The surface that the binder covers on its target, a PadR N-terminal domain-containing transcription regulator from Cuniculiplasma, is formed by helices near the start of the chain and by neighbouring loops. It combines exposed aromatic and methionine side chains with several positively charged arginines. The binder is a helical minibinder of 87 residues. All structures and outcomes described here are computed, and no binding has been measured.

Target sequence: MMGNMFGKRRDLRFTILAVLRSGPKNGAEIMDSVEKMTFGMWRPSPGSLYPMLQKMVDENMIKKEPSGAYSLTQESDSWFGMGHMHNPFSGNSPRNYDEAVDEINGLVNFLEDIKANGSTKLKENKEVLDKIADRIRKLTSD

Starting binder sequence: GYSREELIIILSLLFGIAASLAGLDEEDIDFDKFSDSQLTRFLAALRSVFEDYRRNKDKYGISDREMYSDFTRDMRSLFRAFEEEQQ

Here is the predicted structure of the unmutated complex.
Amino acid sequence: MMGNMFGKRRDLRFTILAVLRSGPKNGAEIMDSVEKMTFGMWRPSPGSLYPMLQKMVDENMIKKEPSGAYSLTQESDSWFGMGHMHNPFSGNSPRNYDEAVDEINGLVNFLEDIKANGSTKLKENKEVLDKIADRIRKLTSD
Amino acid sequence: GYSREELIIILSLLFGIAASLAGLDEEDIDFDKFSDSQLTRFLAALRSVFEDYRRNKDKYGISDREMYSDFTRDMRSLFRAFEEEQQ
């Protein structure tokens, strides 16, 4: 049985499970909840959160609802006493192509979630976002 | 309110995150020995202490790293005080 010595419950995975015990939340709502729970000491980055959410969906610890919110599965109740702990800051910088792509996808998912939550920030930043989209497109062109 | 399981997770997160931000070694802490009432009071005490640091950081003349270091030490002291309540 794994104790706190081998796995610390500051793990982003356990944090997500704790936040979702109060009900379904999308990624932006999870970020807000984690920040509140930790007295503002930690707000997970989109580049760390969204790849972890997808990983947890793939592992059937959580499921993504049609609304875009995530909710606990029945299997998640059995996982609270186990799991590998990761430093929540381990994803601060991508170390390879796959991690960099995951970071970008996570940031886009975050922007989608804040738009769904009623944010007008995407419209206010249209020119900047259009330029970013062009730069990304050029990465795969000659 | 939080359930017992949620309280234990939250407290564990607070200890780990604060120590990490302070650059201190993380300690294995066992919250399972406390009653639900003690866990609730412990979280409330930690929130009060941290909010005091946050509101008064400039007045104390400390950096963010020093604030997290001092908070971590206060958390560990409070943990021991709650242990002594059980005797």

In the starting design, the binder's first helix lies across the target from Arg21 to Trp42, while its second and third helices meet the target's Phe39 and Met41. Each variant is made from the best design so far and compared with it.

The L21K/R47Q variant is a better predicted binder than the starting design. In the first helix, the binder's Leu21 only grazes the target's Met41, whereas lysine lies against it and hydrogen-bonds to its backbone. In the second helix, Gln47 keeps arginine's contact with the target's Phe39. The new hydrogen bond is a plausible cause, although the binder also shifts and neither edit is tested alone. Both are carried forward.

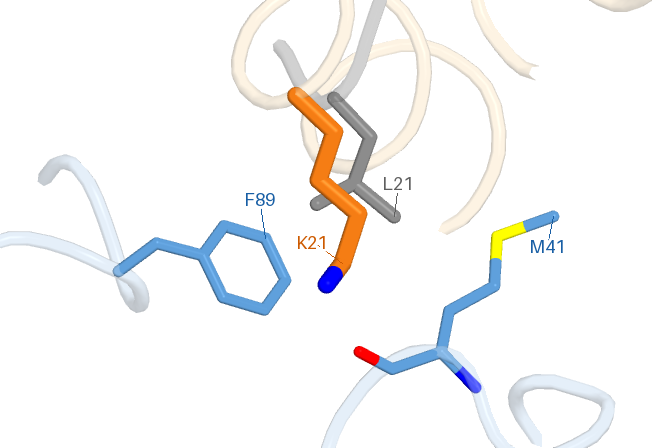
L21K beside the target's Met41 and Phe89, with the old side chain in gray, the new one in orange and target residues in blue. Dashes in these pictures mark polar contacts in a single prediction; the discussion ignores those that don't recur across predictions.

I10A/I17T is predicted to be harmless but no improvement, and is not kept. The binder's Ala10 still reaches the target's Met37, while Thr17 retains the target's Met41 and Phe89 but loses Thr38 and Trp42. The binder repositions, bringing its Ala18 against the target's Met41 and its Phe71 against Phe39, which may compensate for the smaller side chains.

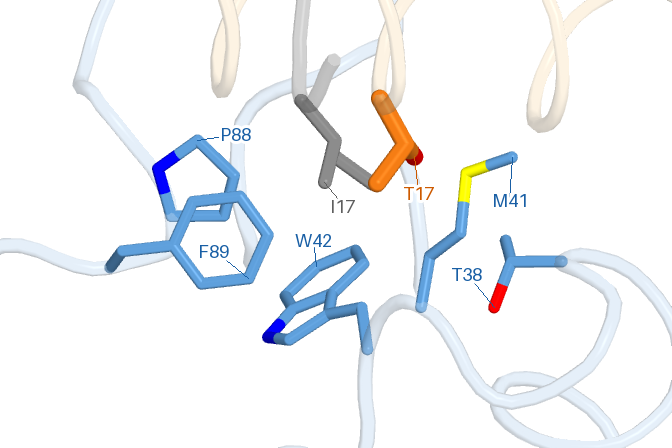
I17T with the target's Thr38, Met41, Trp42 and Phe89.

S3D/I8L is predicted to stabilize the complex. Near the binder's N-terminus, Asp3 turns serine's faint contact with the target's Arg21 into a salt bridge. Leu8 rests against the target's Arg9, where isoleucine had no lasting partner. As the binder shifts, its Glu5 and Ile9 also engage that arginine, and its Tyr2 meets the target's Met37. Arginine offers both a charged tip and a nonpolar stem, so either edit could contribute. The pair is retained.

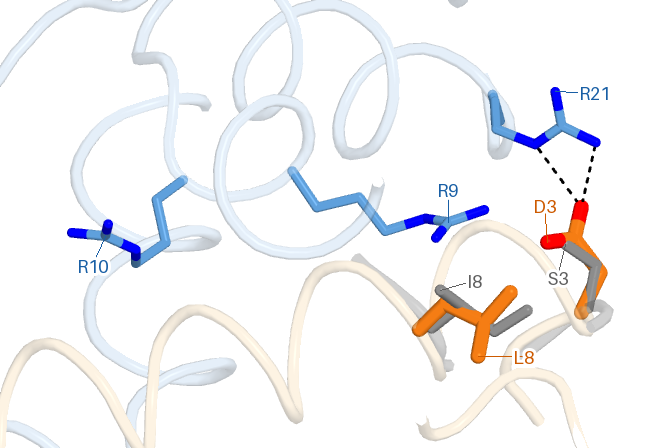
I8L and S3D with the target's Arg9, Arg10 and Arg21.

The single edit E6Q gives a much better predicted binder. The binder's Glu6 lies against the target's Arg21 without forming a salt bridge. Glutamine preserves that contact, adds one with the target's Ala18, and hydrogen-bonds to both the Ala18 backbone and Ser22. Its amide can donate a hydrogen bond to a backbone carbonyl, which a carboxylate cannot, and this probably outweighs losses elsewhere, including the salt bridge from the binder's Glu5 to the target's Arg9. This becomes the best design so far.

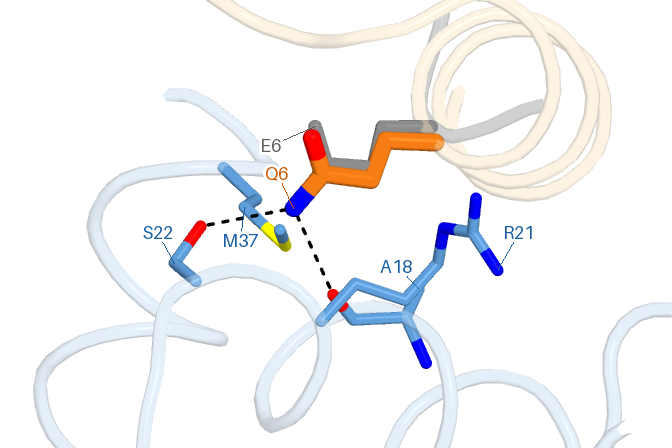
E6Q with the target's Ala18, Arg21, Ser22 and Met37.

With I9M/K21I, the complex is predicted to be destabilized. The binder's Met9 stays on the target's Ala18 but exchanges Phe14 for Thr15, which the binder's Leu13 no longer touches. Ile21 cannot make lysine's hydrogen bond and loses hold of the target's Met41 altogether. This fits a useful role for Lys21, though the methionine may share the blame. Both edits are discarded.

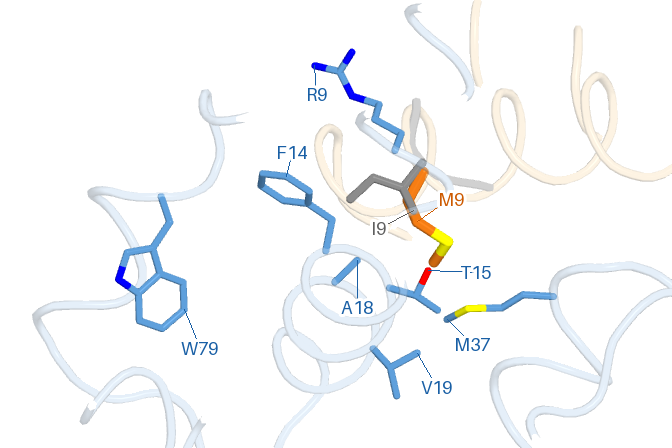
I9M among the target's Phe14, Thr15, Ala18 and nearby residues.

S20A/R54A leaves predicted binding about the same and is not adopted. Binder position 20 has no steady partner as either serine or alanine. Ala54, in the second helix, gives up arginine's hydrogen bond to the backbone of the target's Phe39, so that bond appears dispensable.

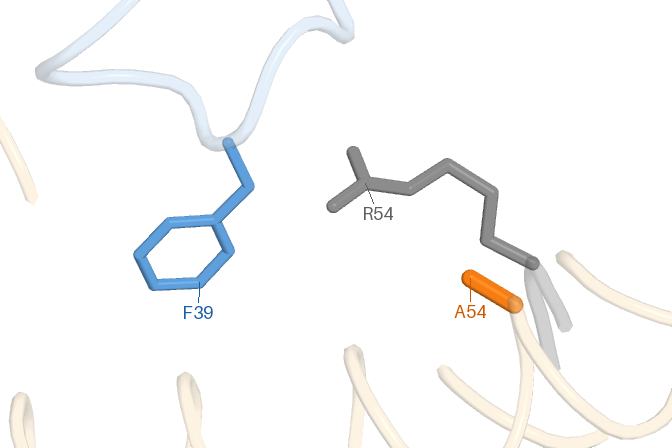
R54A near the target's Phe39.

L13H/Q47F is predicted to be very harmful and is dropped. The binder's Leu13 sits among the target's Arg10, Thr15, Thr38 and Trp42. Histidine keeps these neighbours, now hydrogen-bonding to Thr15, and the binder's Phe47 meets the target's Phe39 as glutamine did. The binder's Leu17 neighbourhood is not yet altered by any edit, but its Ile17 loses the target's Phe89. A rigid, polar ring may suit the leucine site poorly, although the effect of Phe47 cannot be separated.

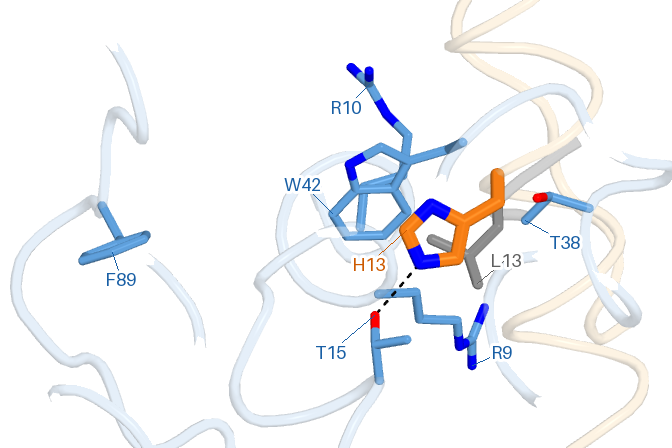
L13H surrounded by the target's Arg10, Thr15, Thr38 and Trp42.

A much poorer predicted binder results from L14F/L43F, which is rejected. The binder's Phe14 touches the target's Thr38, Phe39 and Met41, and its Phe43 touches Phe39, just as the leucines did. However, the binder's Leu46 loses the target's Phe39 and its Phe71 loses Met41. The larger rings seem to crowd out neighbours that already cover this loop.

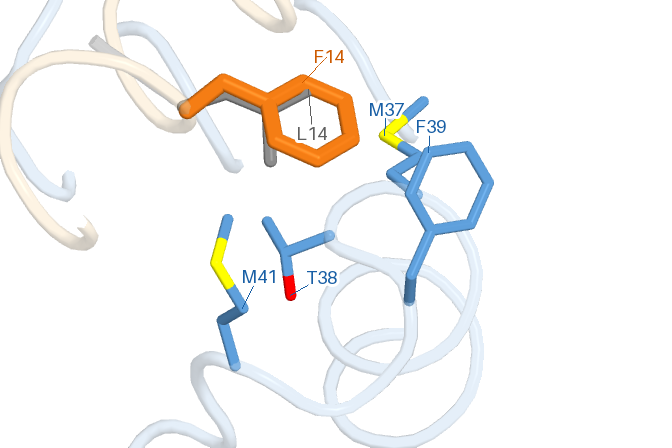
L14F with the target's Met37, Thr38, Phe39 and Met41.

E26I/Y68F is predicted to destabilize the complex greatly and is set aside. Isoleucine removes the salt bridge between the binder's loop residue Glu26 and the target's Arg10, and only brushes the target's Asn4. In the third helix, Phe68 lacks tyrosine's contact with the target's Met41. The binder moves, and its Leu14 and Lys21 also lose contact with that methionine. Either edit could be responsible for the disruption.

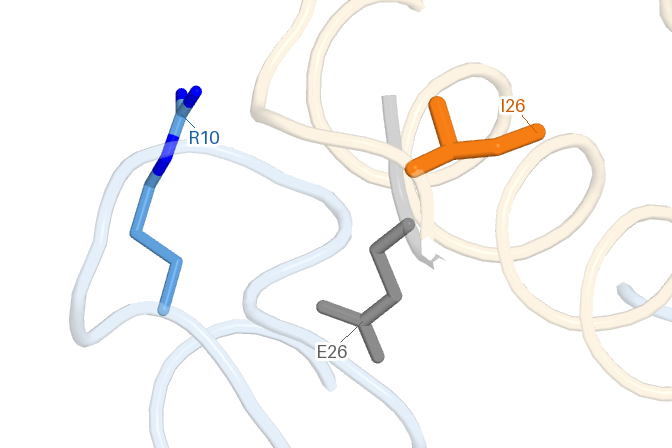
E26I near the target's Arg10.

The L13W/F15D variant is a far poorer predicted binder, despite new polar contacts, and is not kept. The binder's Trp13 hydrogen-bonds to the target's Thr15 and Arg9 backbone and reaches Asp11, but gives up Thr38. The binder's Asp15 forms a salt bridge with the target's Arg10, where phenylalanine had no steady target contact. Tryptophan may be too large for its site, and removing Phe15 could weaken the binder's own packing.

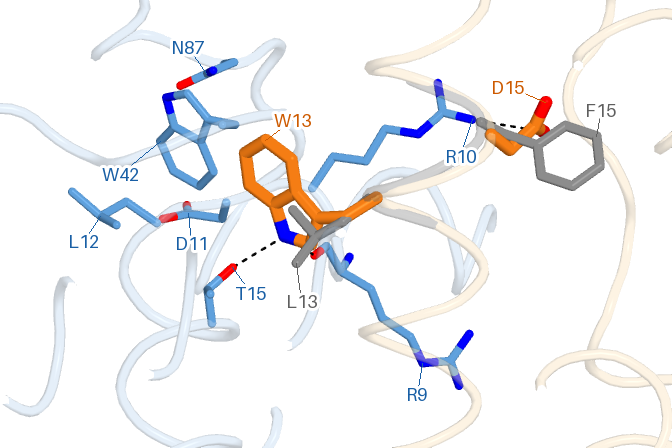
L13W and F15D with the target's Arg9, Arg10, Asp11, Thr15 and Trp42.

S12D/L13M is predicted to be harmful and is discarded. Where the binder's Ser12 makes only fleeting contacts, aspartate lies against the target's Lys8 and Arg10 and hydrogen-bonds to the Arg9 backbone. The binder's Met13 keeps all of leucine's partners. These contacts do not explain the decline.

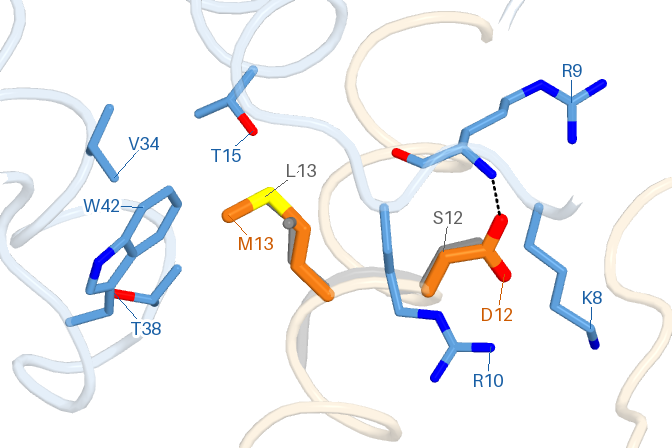
L13M and S12D with the target's Lys8, Arg9, Arg10, Thr15, Thr38 and Trp42.

A22G is predicted to be harmless, with no gain to carry forward. Neither alanine nor glycine at this position in the binder's first helix engages the target steadily, and the lost methyl group appears to matter little.

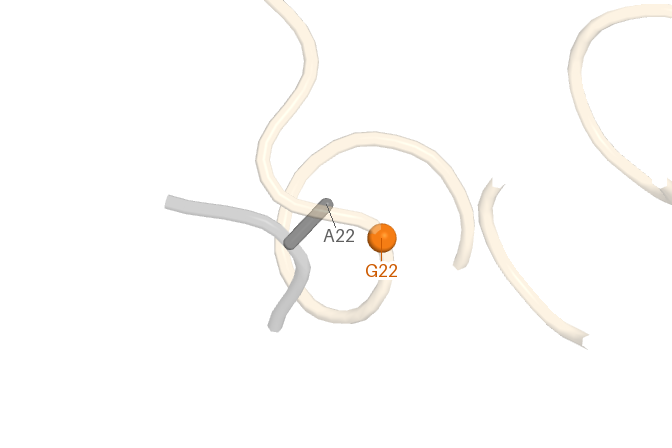
A22G, with no target residue close enough to be drawn.

For Q6D/I9N, the prediction is a large destabilization, and neither edit is retained. The binder's Asp6 gains a salt bridge with the target's Arg21 but lacks glutamine's hydrogen bonds to Ala18 and Ser22, and the binder's Asp3 loses its own bridge to that arginine. Asn9 hydrogen-bonds to the target's Thr15 but leaves Ala18. The result agrees with the preference for a neutral amide at binder position 6, though a polar residue at position 9 may add to the cost.

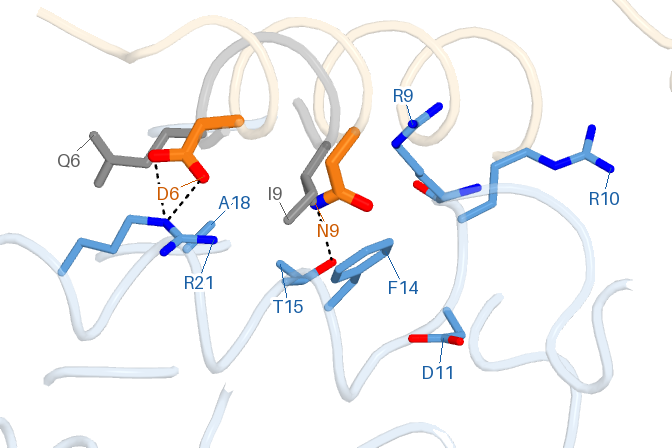
I9N and Q6D with the target's Arg9, Phe14, Thr15, Ala18 and Arg21.

I9V/I17L is predicted to be helpful. The binder's smaller Val9 keeps the target's Ala18 and trades Phe14 for Arg9. Leu17 has the same target partners as isoleucine: Thr38, Met41, Trp42 and Phe89. Nearby, the binder's Ala18 gains the target's Met41 and its Phe71 gains Phe39. The hydrophobic face may fit more closely, but those same gains accompany I10A/I17T without benefit, so they are not a full explanation. Both edits enter the best design so far.

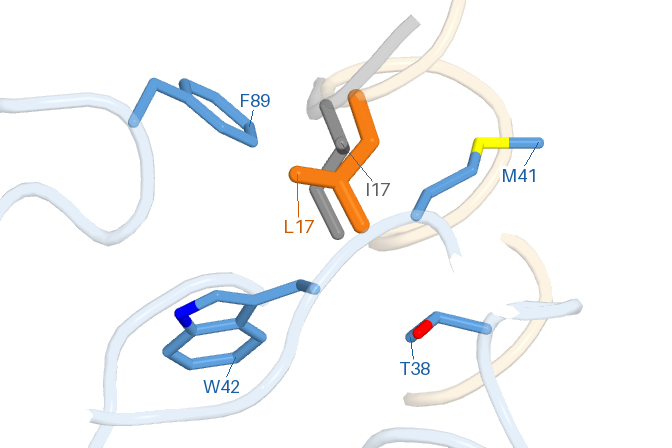
I17L with the target's Thr38, Met41, Trp42 and Phe89.

D28E/I29V, in the loop after the binder's first helix, is predicted to be neutral and is not adopted. Glu28 loses aspartate's hydrogen bond to the target's Asn4, and Val29 grazes the target's Phe6 as isoleucine did. These peripheral contacts seem to contribute little.

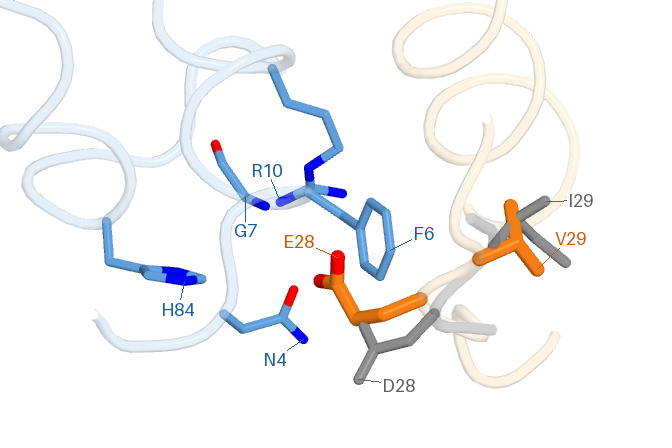
D28E and I29V near the target's Asn4, Phe6 and Gly7.

L13I/L43K yields a poorer predicted binder and is dropped. The binder's Ile13, branched closer to the backbone than leucine, no longer reaches the target's Thr38. Lys43 still touches the target's Phe39 but brings a charge to a hydrophobic patch. The binder's Ala18 and Phe71 lose their respective contacts with the target's Met41 and Phe39, suggesting a looser fit caused by either edit or both.

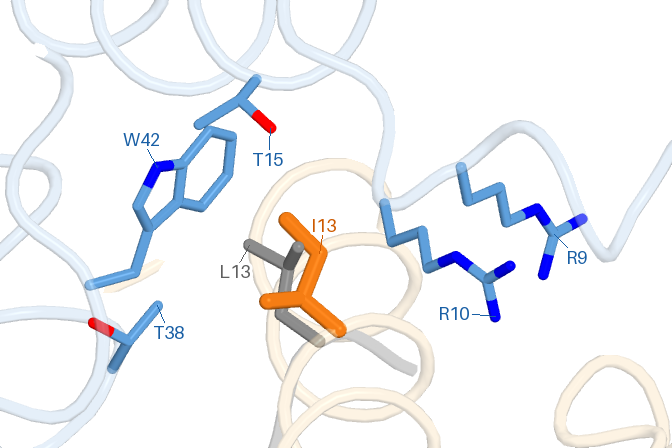
L13I with the target's Arg10, Thr15, Thr38 and Trp42.

Alone, I29Y is predicted to be harmless, and the best design so far stands. Tyrosine gives up the binder's faint contact with the target's Phe6 and finds no steady replacement, again suggesting a tolerant loop position.

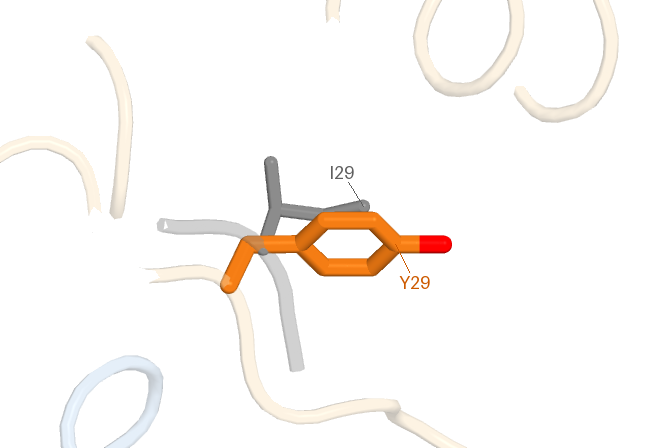
I29Y, with no target residue near enough to appear.

L14F/D28E is predicted to be strongly harmful and is rejected. The binder's Phe14 exchanges the target's Thr38 for Met41, while its Leu46 and Phe71 both lose the target's Phe39. Glu28 again forfeits the hydrogen bond to the target's Asn4. Because D28E is tolerated alongside I29V, and both variants containing L14F fare much worse, crowding by the phenylalanine is the likelier cause.

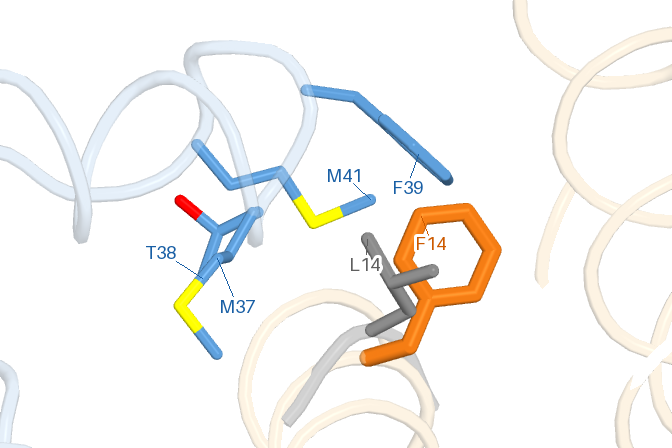
L14F beside the target's Met37, Thr38, Phe39 and Met41.

The best design overall is the one reached with I9V/I17L, and it differs from the start by S3D/E6Q/I8L/I9V/I17L/L21K/R47Q. It is a far better predicted binder than the starting design, and its interface is modelled with confidence.

Final binder sequence: GYDREQLLVILSLLFGLAASKAGLDEEDIDFDKFSDSQLTRFLAALQSVFEDYRRNKDKYGISDREMYSDFTRDMRSLFRAFEEEQQ

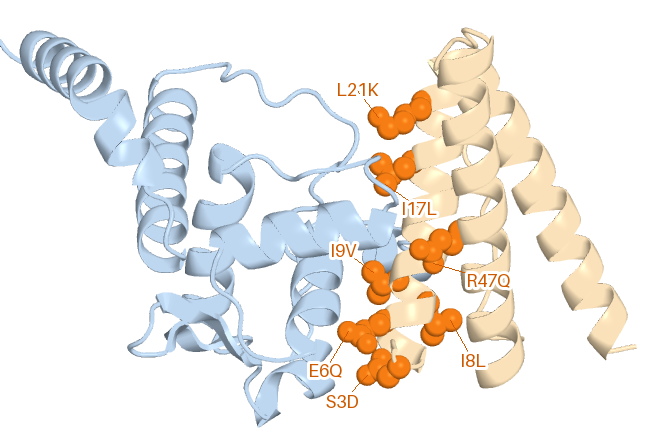
The whole final complex, with the target in pale blue, the binder in pale orange and side chains that differ from the start as orange spheres.

The predictions favor a closely fitted hydrophobic centre with well-placed polar groups around it. Leucines at binder positions 13, 14 and 17 cover the target's Thr15, Thr38, Phe39, Met41, Trp42 and Phe89. The binder's Leu43, Leu46, Phe50, Tyr68 and Phe71 complete the cover over the target's Phe39 and Met41, and a compact nonpolar residue at binder position 9 suits the target's Ala18.

Among polar groups, the clearest preference is for glutamine at binder position 6, which hydrogen-bonds to the target's Ala18 backbone and Ser22. Paired edits lend less direct support to the binder's Asp3 and Glu26 opposite the target's Arg21 and Arg10, its Leu8 along the target's Arg9, and its Lys21 at the target's Met41 backbone. Binder positions 20, 22, 28, 29 and 54 tolerate the changes tried.

The predictions argue against an acidic residue at binder position 6, an aromatic ring at position 14 and replacement of Leu13, although the last two rest on paired edits. On this surface, an added hydrogen bond or salt bridge is not expected to help if it comes at the expense of the hydrophobic fit.